Single substitutions in a minibinder against a TraR/DksA family regulator

The target was a TraR/DksA family transcriptional regulator from Rhizobacter sp., possibly just one domain of it: MSPLTAQQTRSLELLLIEREKQLDAEIASARDATRQRNDARLGDVTDRKEGADQDVTEEVAEAETGRDITELNAVQAARLRLGAGLYGRCLDCAEPIAYARLQAQPAASRCARCQTGHEEKLGQQR

The starting design was an 88-residue minibinder: DEYLRLPDGAAARLSNDILTVVGEADSEEEAERAVRELSRALAREIRRYGIRMVAMIFDLRDGRLVVYPFRVVDGRLVLVEVIRQRLQ

Here is the predicted structure of the unmutated complex.
């Protein structure tokens, strides 16, 4: 049995769908920008001095895209949990995740307690 | 929401570009075999219906639920993260 009302579940599903659309668009835009830089390099055989500046720009763009892809994966995983009837329960302890927590982080897969334990197990700071 | 009959006889539900397949397996190893077979069987349907995500869900004999969530990238299934949950 889902720990959320049908209305709560629908509201959270809409947030996930909207966030997914935003991330899809941002990732697609980043990929187009990379293609444009690559096409410009292939078409301009004379300019190799700018490689270092482009490497820094590419490193920042790759880091930003990497974070977007990580979030997209989490959002899609949450949508998959909705389809499987598992959304709203902590994957570690099976207890309900607080609705307020899901409103703030619709892709959350763990309750706050288990999320803290998971992060301590990984040996990292919040 | 739409219910689909898959080529191998499995039943599936399509909703909001997510395909959900539910089955039973004696063990996680059997579920993994079924996942590979379903992945091959679904390739055409994924492209035909524009499916963006697939969840393959198995009730295991030991009382666990195992979910294999996939994203569709370039017509291929890419596993996101296996979910294992005890139902009791």
């Amino acid at each position: 049995m889902s720990p959320l009302t049908a209305q709560q579940t629908r509201s959270l599903e809409l947030l996930l769908i909207e966030r997914e659309k935003q991330l899809d668009a941002e990732i697609a835009s980043a990929r187009d920008a990379t293609r444009q830089r690559n096409d410009a390099r292939l078409g301009d055989v004379t300019d190799r001095k700018e490689g270092a500046d482009q490497d820094v720009t590419e490193e920042v763009a790759e880091a930003e895209t990497g974070r977007d892809i990580t979030e997209l994966n989490a959002v899609q995983a949450a949508r998959l949990r909705l389809g499987a009837g598992l959304y709203g329960r902590c994957l570690d302890c099976a207890e309900p995740i607080a609705y307020a927590r899901l409103q703030a982080q619709p892709a959350a897969s763990r309750c706050a307690r288990c999320q803290t334990g998971h992060e301590e197990k990984l040996g990292q700071q919040r | 929401d739409e219910y689909l009959r898959l080529p191998d006889g499995a039943a599936a539900r399509l909703s909001n570009d997510i395909l959900t397949v539910v089955g039973e397996a004696d063990s996680e190893e059997e579920a993994e075999r079924a996942v590979r077979e379903l992945s091959r069987a679904l390739a055409r349907e994924i492209r035909r219906y524009g499916i963006r995500m697939v969840a393959m869900i198995f009730d295991l004999r030991d009382g666990r639920l195992v979910v294999y969530p996939f994203r569709v990238v370039d017509g291929r299934l890419v596993l996101v993260e296996v979910i294992r949950q005890r139902l009791q």

The site on the target was mostly helical. One stretch contributed Glu13, Ile17, Glu20 and Asp24, and another contributed Leu72, Asn73, Gln76, Arg79, Leu80, Arg81, Gly83 and Ala84, with Leu86 in the loop just beyond. It thus offered a mix of charged, polar and hydrophobic surface.

All structures and outcomes here were computed, with each verdict coming from a prediction of the interface and none from an experiment. Each mutant carried one substitution in the binder and was compared with the parent sequence, meaning the best design up to that point. The starting design itself could not be placed on the target with any confidence.

1. Met53→Val, in strand 4, was expected to reduce affinity. Valine is shorter than methionine and branches at the β-carbon, so it generally suits a strand but reaches less far from it. Neither version had a reliable binding pose, so the loss could not be traced to a contact. Met53 stayed.

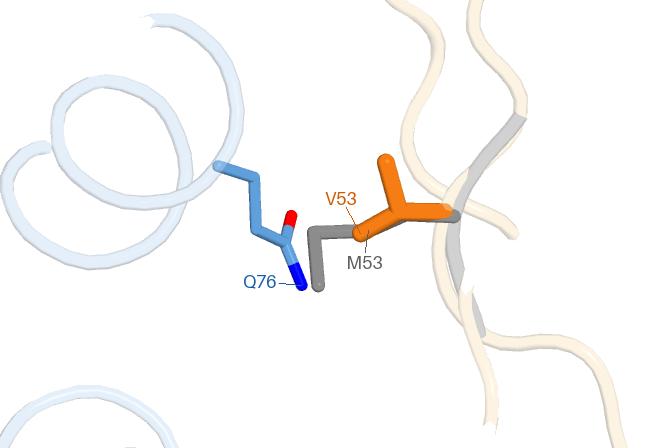
Met53→Val near target Gln76, with the old binder laid onto the new pose; in the close-ups the old side chain is gray, the new one orange and the target's residues blue. Each close-up shows one of several predicted models, with close polar atoms joined by dashes; the text follows the consensus of the predictions, so the two can differ.

2. Ile57→Met, further along strand 4, left the expected affinity about the same. It exchanged a branched hydrophobic side chain for a flexible one of similar volume. The binder's position on the target remained uncertain, and the substitution was not kept.

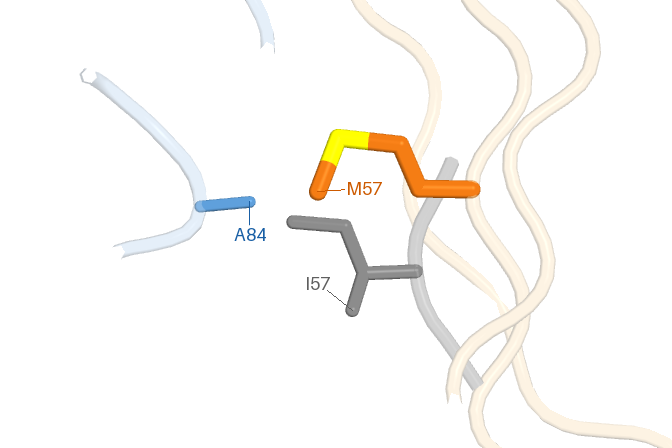
Ile57→Met shown with target Ala84.

3. With Ile83→Val in strand 7, affinity was expected to fall. Valine keeps the branching of isoleucine but has one carbon fewer, and so offers a little less hydrophobic surface. Whether that was the cause was unclear, since the complex was unresolved both before and after. The parent sequence kept its isoleucine.

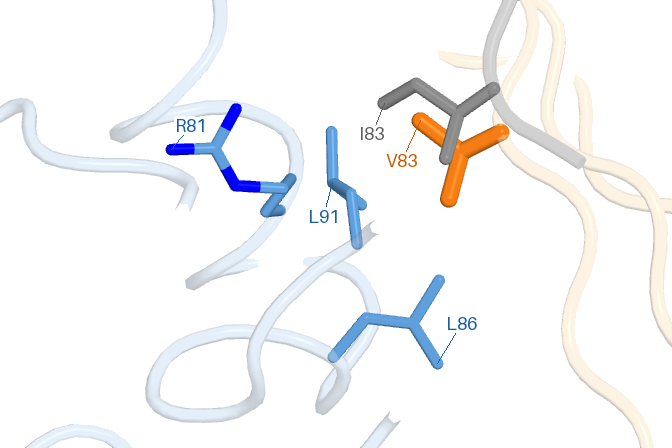
Ile83→Val with target Arg81, Leu86 and Leu91.

4. The loop substitution Glu24→Tyr was expected to lower affinity. It removed a negative charge from the binder and added an aromatic ring. A tyrosine can add useful packing when it has a surface to lie against, but no dependable pose emerged to show one, and the mutant was dropped.

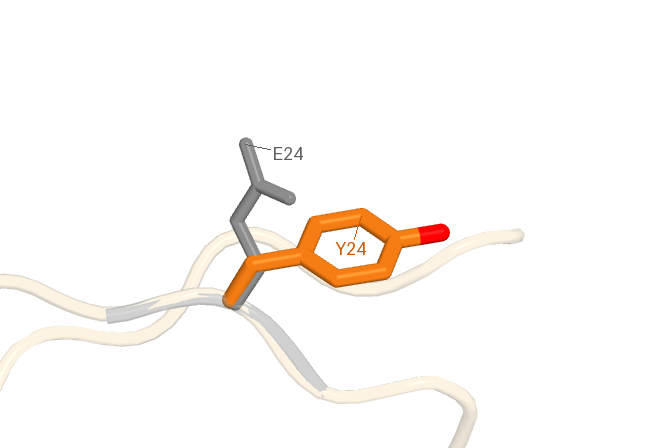
Glu24→Tyr, with the old binder laid onto the new pose and no target residue near enough to draw.

5. A reduction in affinity was expected from Asp17→Thr, in another loop of the binder. Threonine is still small and polar, but it lacks the carboxylate that lets aspartate pair with a basic side chain. With the docking still uncertain, no particular interaction could be held responsible. Asp17 was retained.

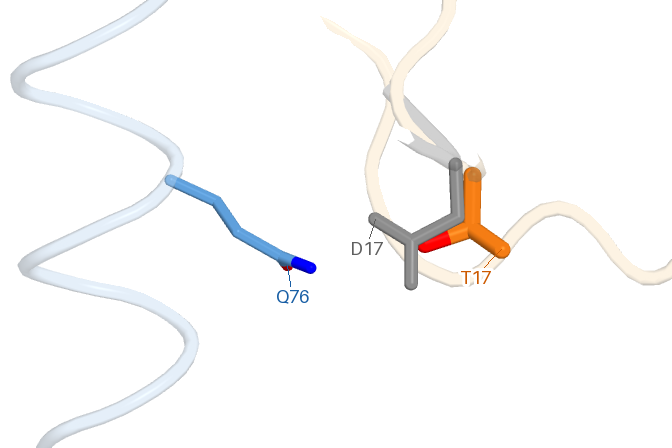
Asp17→Thr near target Gln76, with the old binder laid onto the new pose.

6. Phe70→Glu, in strand 5, was expected to weaken affinity. A large hydrophobic ring gave way to a charged side chain, which is costly wherever the position is buried, including within the binder's own fold. There was no trustworthy complex to test that idea against, and the substitution was discarded.

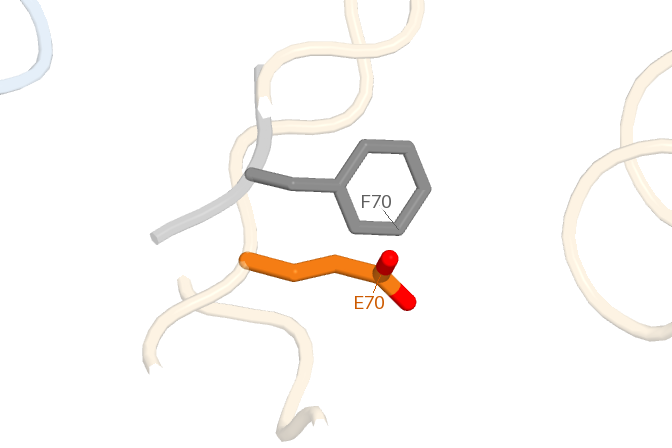
Phe70→Glu, with no target residue close enough to be drawn.

7. At the same position, Phe70→Ile was expected to reduce affinity. This mutant also lacked a credible pose. Since both a charged and an aliphatic replacement fared worse, hydrophobicity alone did not seem to be enough. The size or flat shape of the ring may have mattered, and Phe70 remained.

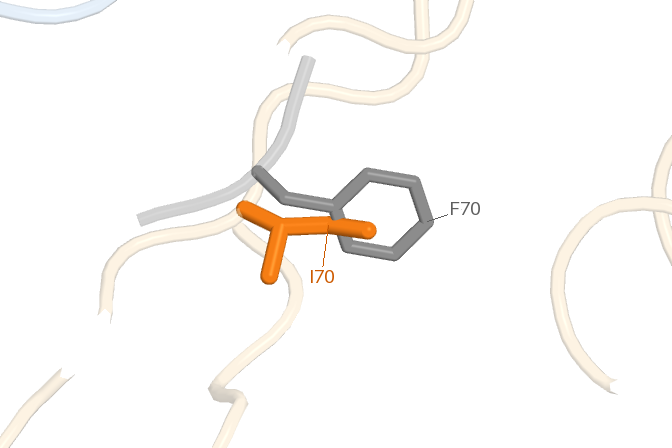
Phe70→Ile, with no target residue within drawing range.

8. Arg71→Lys, the next position in strand 5, was expected to enhance affinity. For the first time the binder settled into a well-defined pose, in which Lys71 hydrogen-bonded to target Asn73 and lay against target Gln76. Lysine suits such neighbors, because its amine can donate a hydrogen bond to an amide while its carbon chain provides packing. The charge was unchanged, so the bulkier guanidinium group of arginine may have been harder to fit, although there was no reliable earlier pose to confirm this. The mutant became the parent sequence.

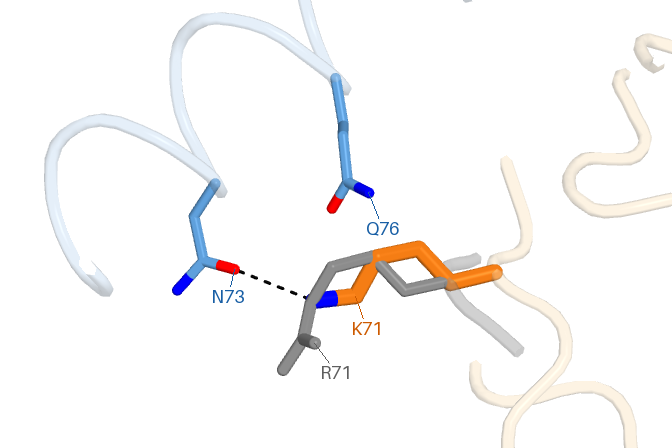
Arg71→Lys with target Asn73 and Gln76.

9. Ile18→Met, in strand 3, was expected to raise affinity over the Lys71 parent sequence. Isoleucine had packed against target Arg79, and methionine kept that contact while also reaching target Leu80. A longer, unbranched side chain can plausibly run past the aliphatic part of an arginine to a hydrophobic residue beyond it. Elsewhere, binder Arg13 lost its hydrogen bond to the backbone of target Gly83, so the added packing apparently outweighed that loss. Met18 was carried forward along with Lys71.

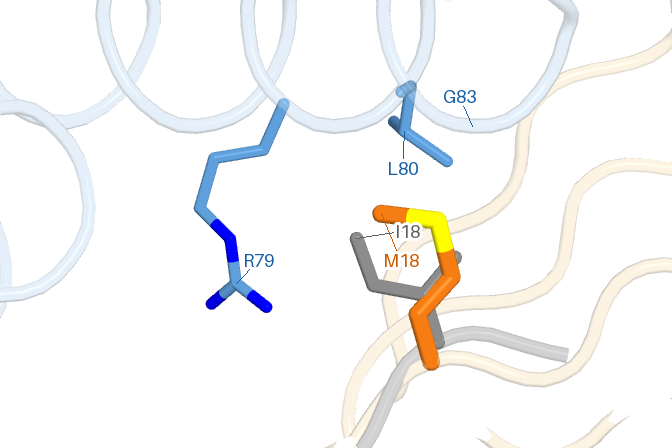
Ile18→Met with target Arg79, Leu80 and Gly83.

10. Met53→Leu, in strand 4, was expected to enhance affinity by a large margin. Methionine had rested against target Gln76, Arg79 and Leu80, and leucine touched the same residues. The one new contact was elsewhere, between binder Met18 and target Gly83. The gain therefore probably came from the quality of the fit, as leucine has fewer rotatable bonds to fix on binding and may have let the sheet sit more snugly on the helix. Valine, which had fared worse here in the starting design, is also compact but may have been too short. Leu53 joined Met18 and Lys71 in the parent sequence.

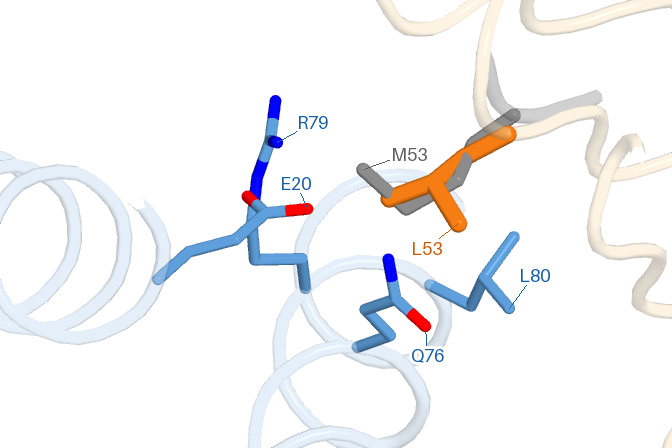
Met53→Leu with target Glu20, Gln76, Arg79 and Leu80.

11. For Pro69→Leu in strand 5, the expectation was reduced affinity. Both side chains packed against target Leu80, so the larger one found no new partner. Meanwhile, binder Val67 lost its contact with target Ala84 and met target Leu86 instead. That shift suggested that the extra bulk, or the removal of proline's backbone constraint, had moved the strand to a less favorable position. Pro69 was kept.

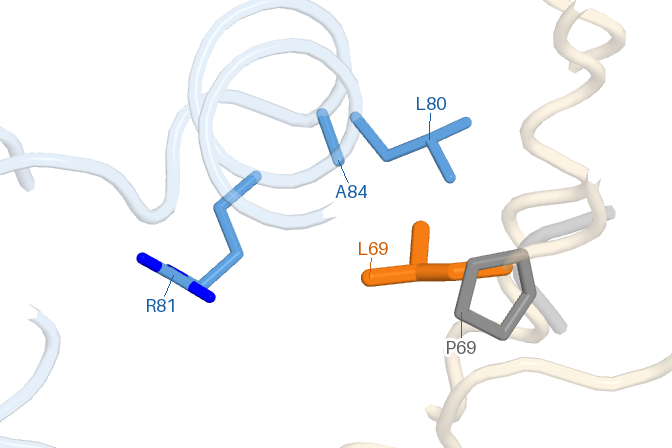
Pro69→Leu with target Leu80, Arg81 and Ala84.

12. Thr20→Ile, in strand 3, made no appreciable difference to the expected affinity. Threonine had only grazed target Gly83, whereas isoleucine packed against it. Glycine leaves the helix backbone exposed for a nonpolar group to cover, but the benefit here was apparently too small to matter. The parent sequence was unchanged.

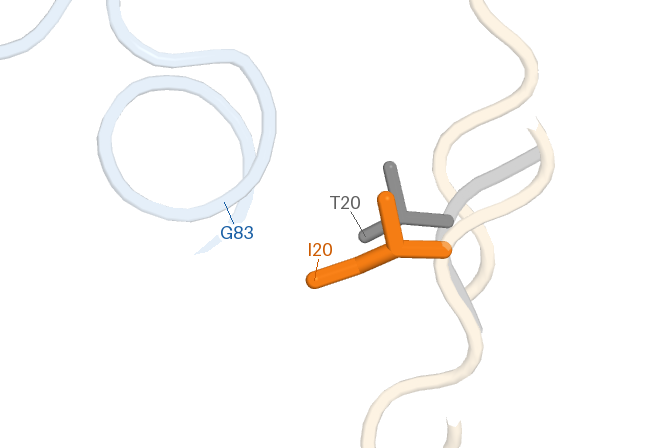
Thr20→Ile with target Gly83.

13. Ile57→Tyr, in strand 4, was expected to reduce affinity sharply. Isoleucine had packed on target Ala84, and tyrosine did so too, so the contacts alone did not explain the drop. One inference was that the small alanine allowed the binder to approach closely, leaving little room for a long, rigid ring with a polar tip. That would fit the neutral result with the similarly sized methionine, though it was obtained before the binder had a settled pose. Ile57 stayed.

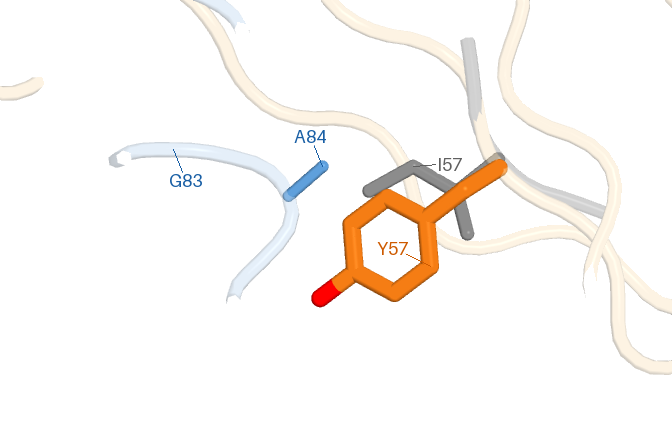
Ile57→Tyr with target Gly83 and Ala84.

14. Lower affinity was expected for Val54→Phe, also in strand 4. Valine had been in only marginal contact with target Leu80, and the much larger phenylalanine got no better hold on it. Binder Thr20 did come to pack against target Gly83, but this was not enough to compensate. Adjacent side chains in a strand point to opposite faces, so with binder Leu53 facing the target, the ring may have crowded the binder's own interior. The mutant was set aside.

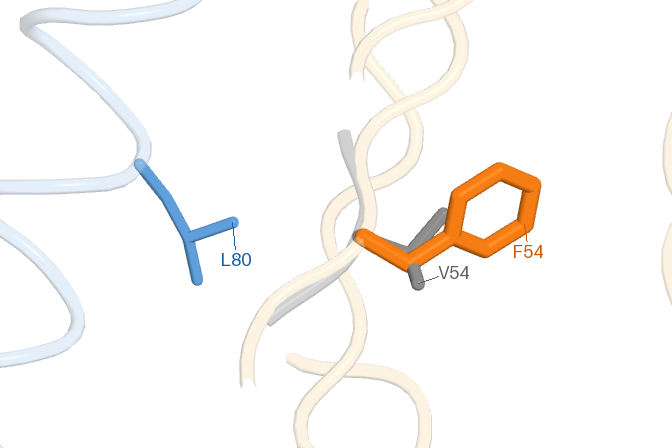
Val54→Phe with target Leu80.

15. Lys71→Ser, in strand 5, was expected to leave affinity essentially as it was. The short serine gave up the hydrogen bond to target Asn73 and only brushed target Gln76. This changed the reading of mutant 8, because the contacts made by lysine now looked dispensable. Removing arginine may have been the more important part of that earlier gain, although serine and arginine were never compared in the same background. With no advantage to serine, Lys71 was retained.

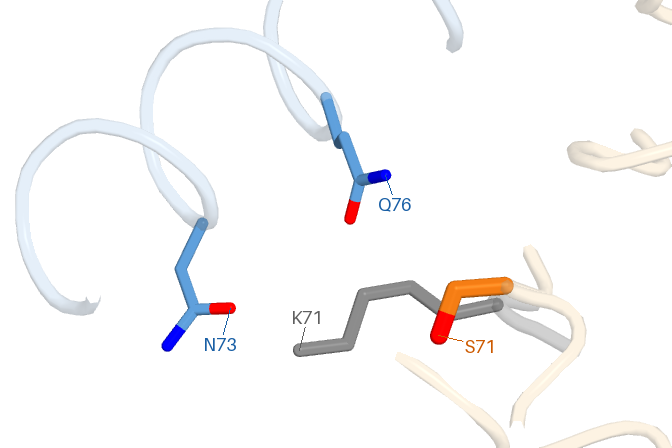
Lys71→Ser with target Asn73 and Gln76.

16. The strand 7 substitution Gln85→Ile was expected to reduce affinity. Glutamine had made only light contact with target Leu86, and isoleucine packed against it, which is ordinarily a good hydrophobic pairing. The contacts thus did not account for the result. A position this near the binder's C-terminus may have been largely exposed to solvent, where a polar side chain is more comfortable. Gln85 remained.

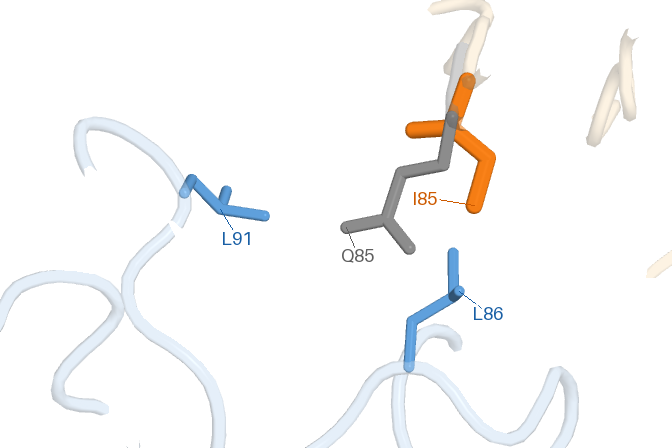
Gln85→Ile with target Leu86 and Leu91.

17. With Thr20→Val in strand 3, the expected affinity was about level with that of the parent sequence. Valine has nearly the shape of threonine, with a methyl in place of the hydroxyl, and it turned a glancing contact with target Gly83 into closer packing. As with isoleucine, that brought no clear benefit. The position seemed to accept polar and nonpolar β-branched residues alike, and threonine was left in place.

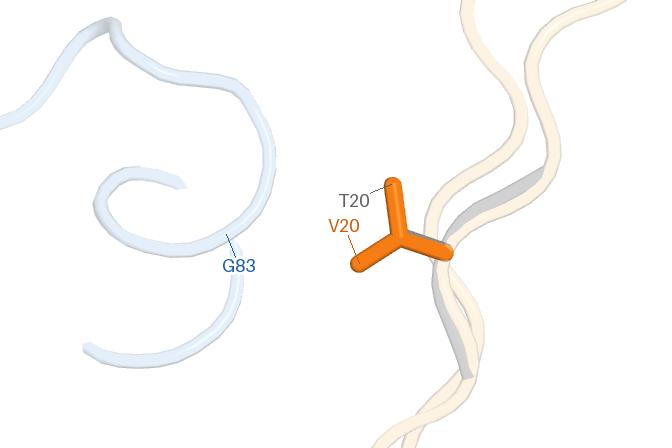
Thr20→Val with target Gly83.

18. Ala55→Phe, in strand 4, was expected to cause a large loss of affinity. Alanine had just reached target Leu80, but with phenylalanine the binder could no longer be placed reliably at all. Position 55 lay between binder Leu53 and Ile57 on the same face of the strand, so a ring there probably obstructed the close approach of sheet and helix. The light contact made by alanine did not seem to mean that there was room to spare. The substitution was rejected.

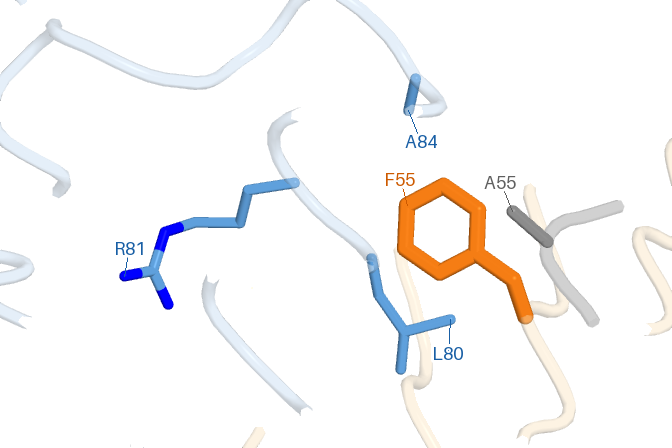
Ala55→Phe with target Leu80, Arg81 and Ala84.

The best design overall was mutant 10, which carried Ile18→Met, Met53→Leu and Arg71→Lys. It had a confidently modelled interface and was expected to have much greater affinity than the starting design. Its sequence was: DEYLRLPDGAAARLSNDMLTVVGEADSEEEAERAVRELSRALAREIRRYGIRLVAMIFDLRDGRLVVYPFKVVDGRLVLVEVIRQRLQ

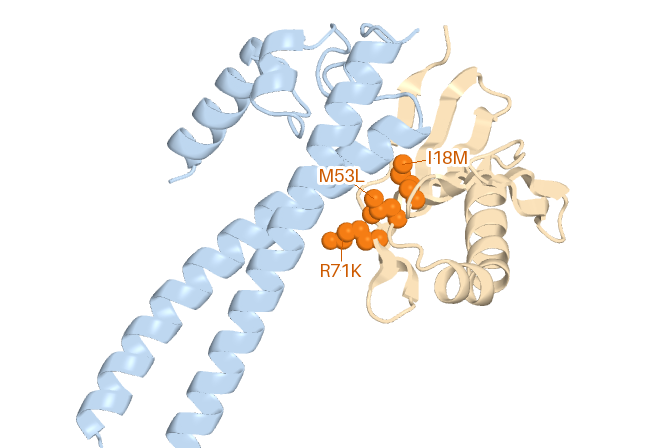
The whole final complex, with the target in pale blue, the binder in pale orange and the side chains that differ from the start as orange spheres.

The predictions favored a binder that laid medium-sized hydrophobic side chains along the target helix from Gln76 to Ala84. At the center, binder Leu53 covered target Gln76, Arg79 and Leu80, while the flexible Met18 spanned target Arg79, Leu80 and Gly83. Binder Pro69 also rested on target Leu80, binder Ile57 and Val67 met target Ala84, and binder Ile83 packed against target Arg81 and Leu86. Within this patch, the results pointed to leucine at 53, methionine at 18, proline at 69, a moderate aliphatic side chain at 57 and a very small one at 55.

Polar and charged residues completed the modelled interface. Binder Arg52 formed salt bridges with target Glu20 and Asp24, and binder Asn16 packed on target Ile17, though neither position was varied. Binder Asp17 paired with target Arg79, despite also lying near the like charge of target Glu20. Binder position 71, facing target Asn73 and Gln76, did about as well with serine as with lysine, and lysine was preferred to arginine. Position 20 accepted threonine, valine or isoleucine.

The predictions most strongly disfavored aromatic rings at binder positions 55 and 57. They also went against phenylalanine at 54, leucine at 69 and isoleucine at 85 and, on less certain evidence from the starting design, against replacing Asp17, Glu24, Phe70 or Ile83. Overall, they favored a close fit around target Arg79, Leu80 and Ala84 over extra bulk or added contacts at the margins.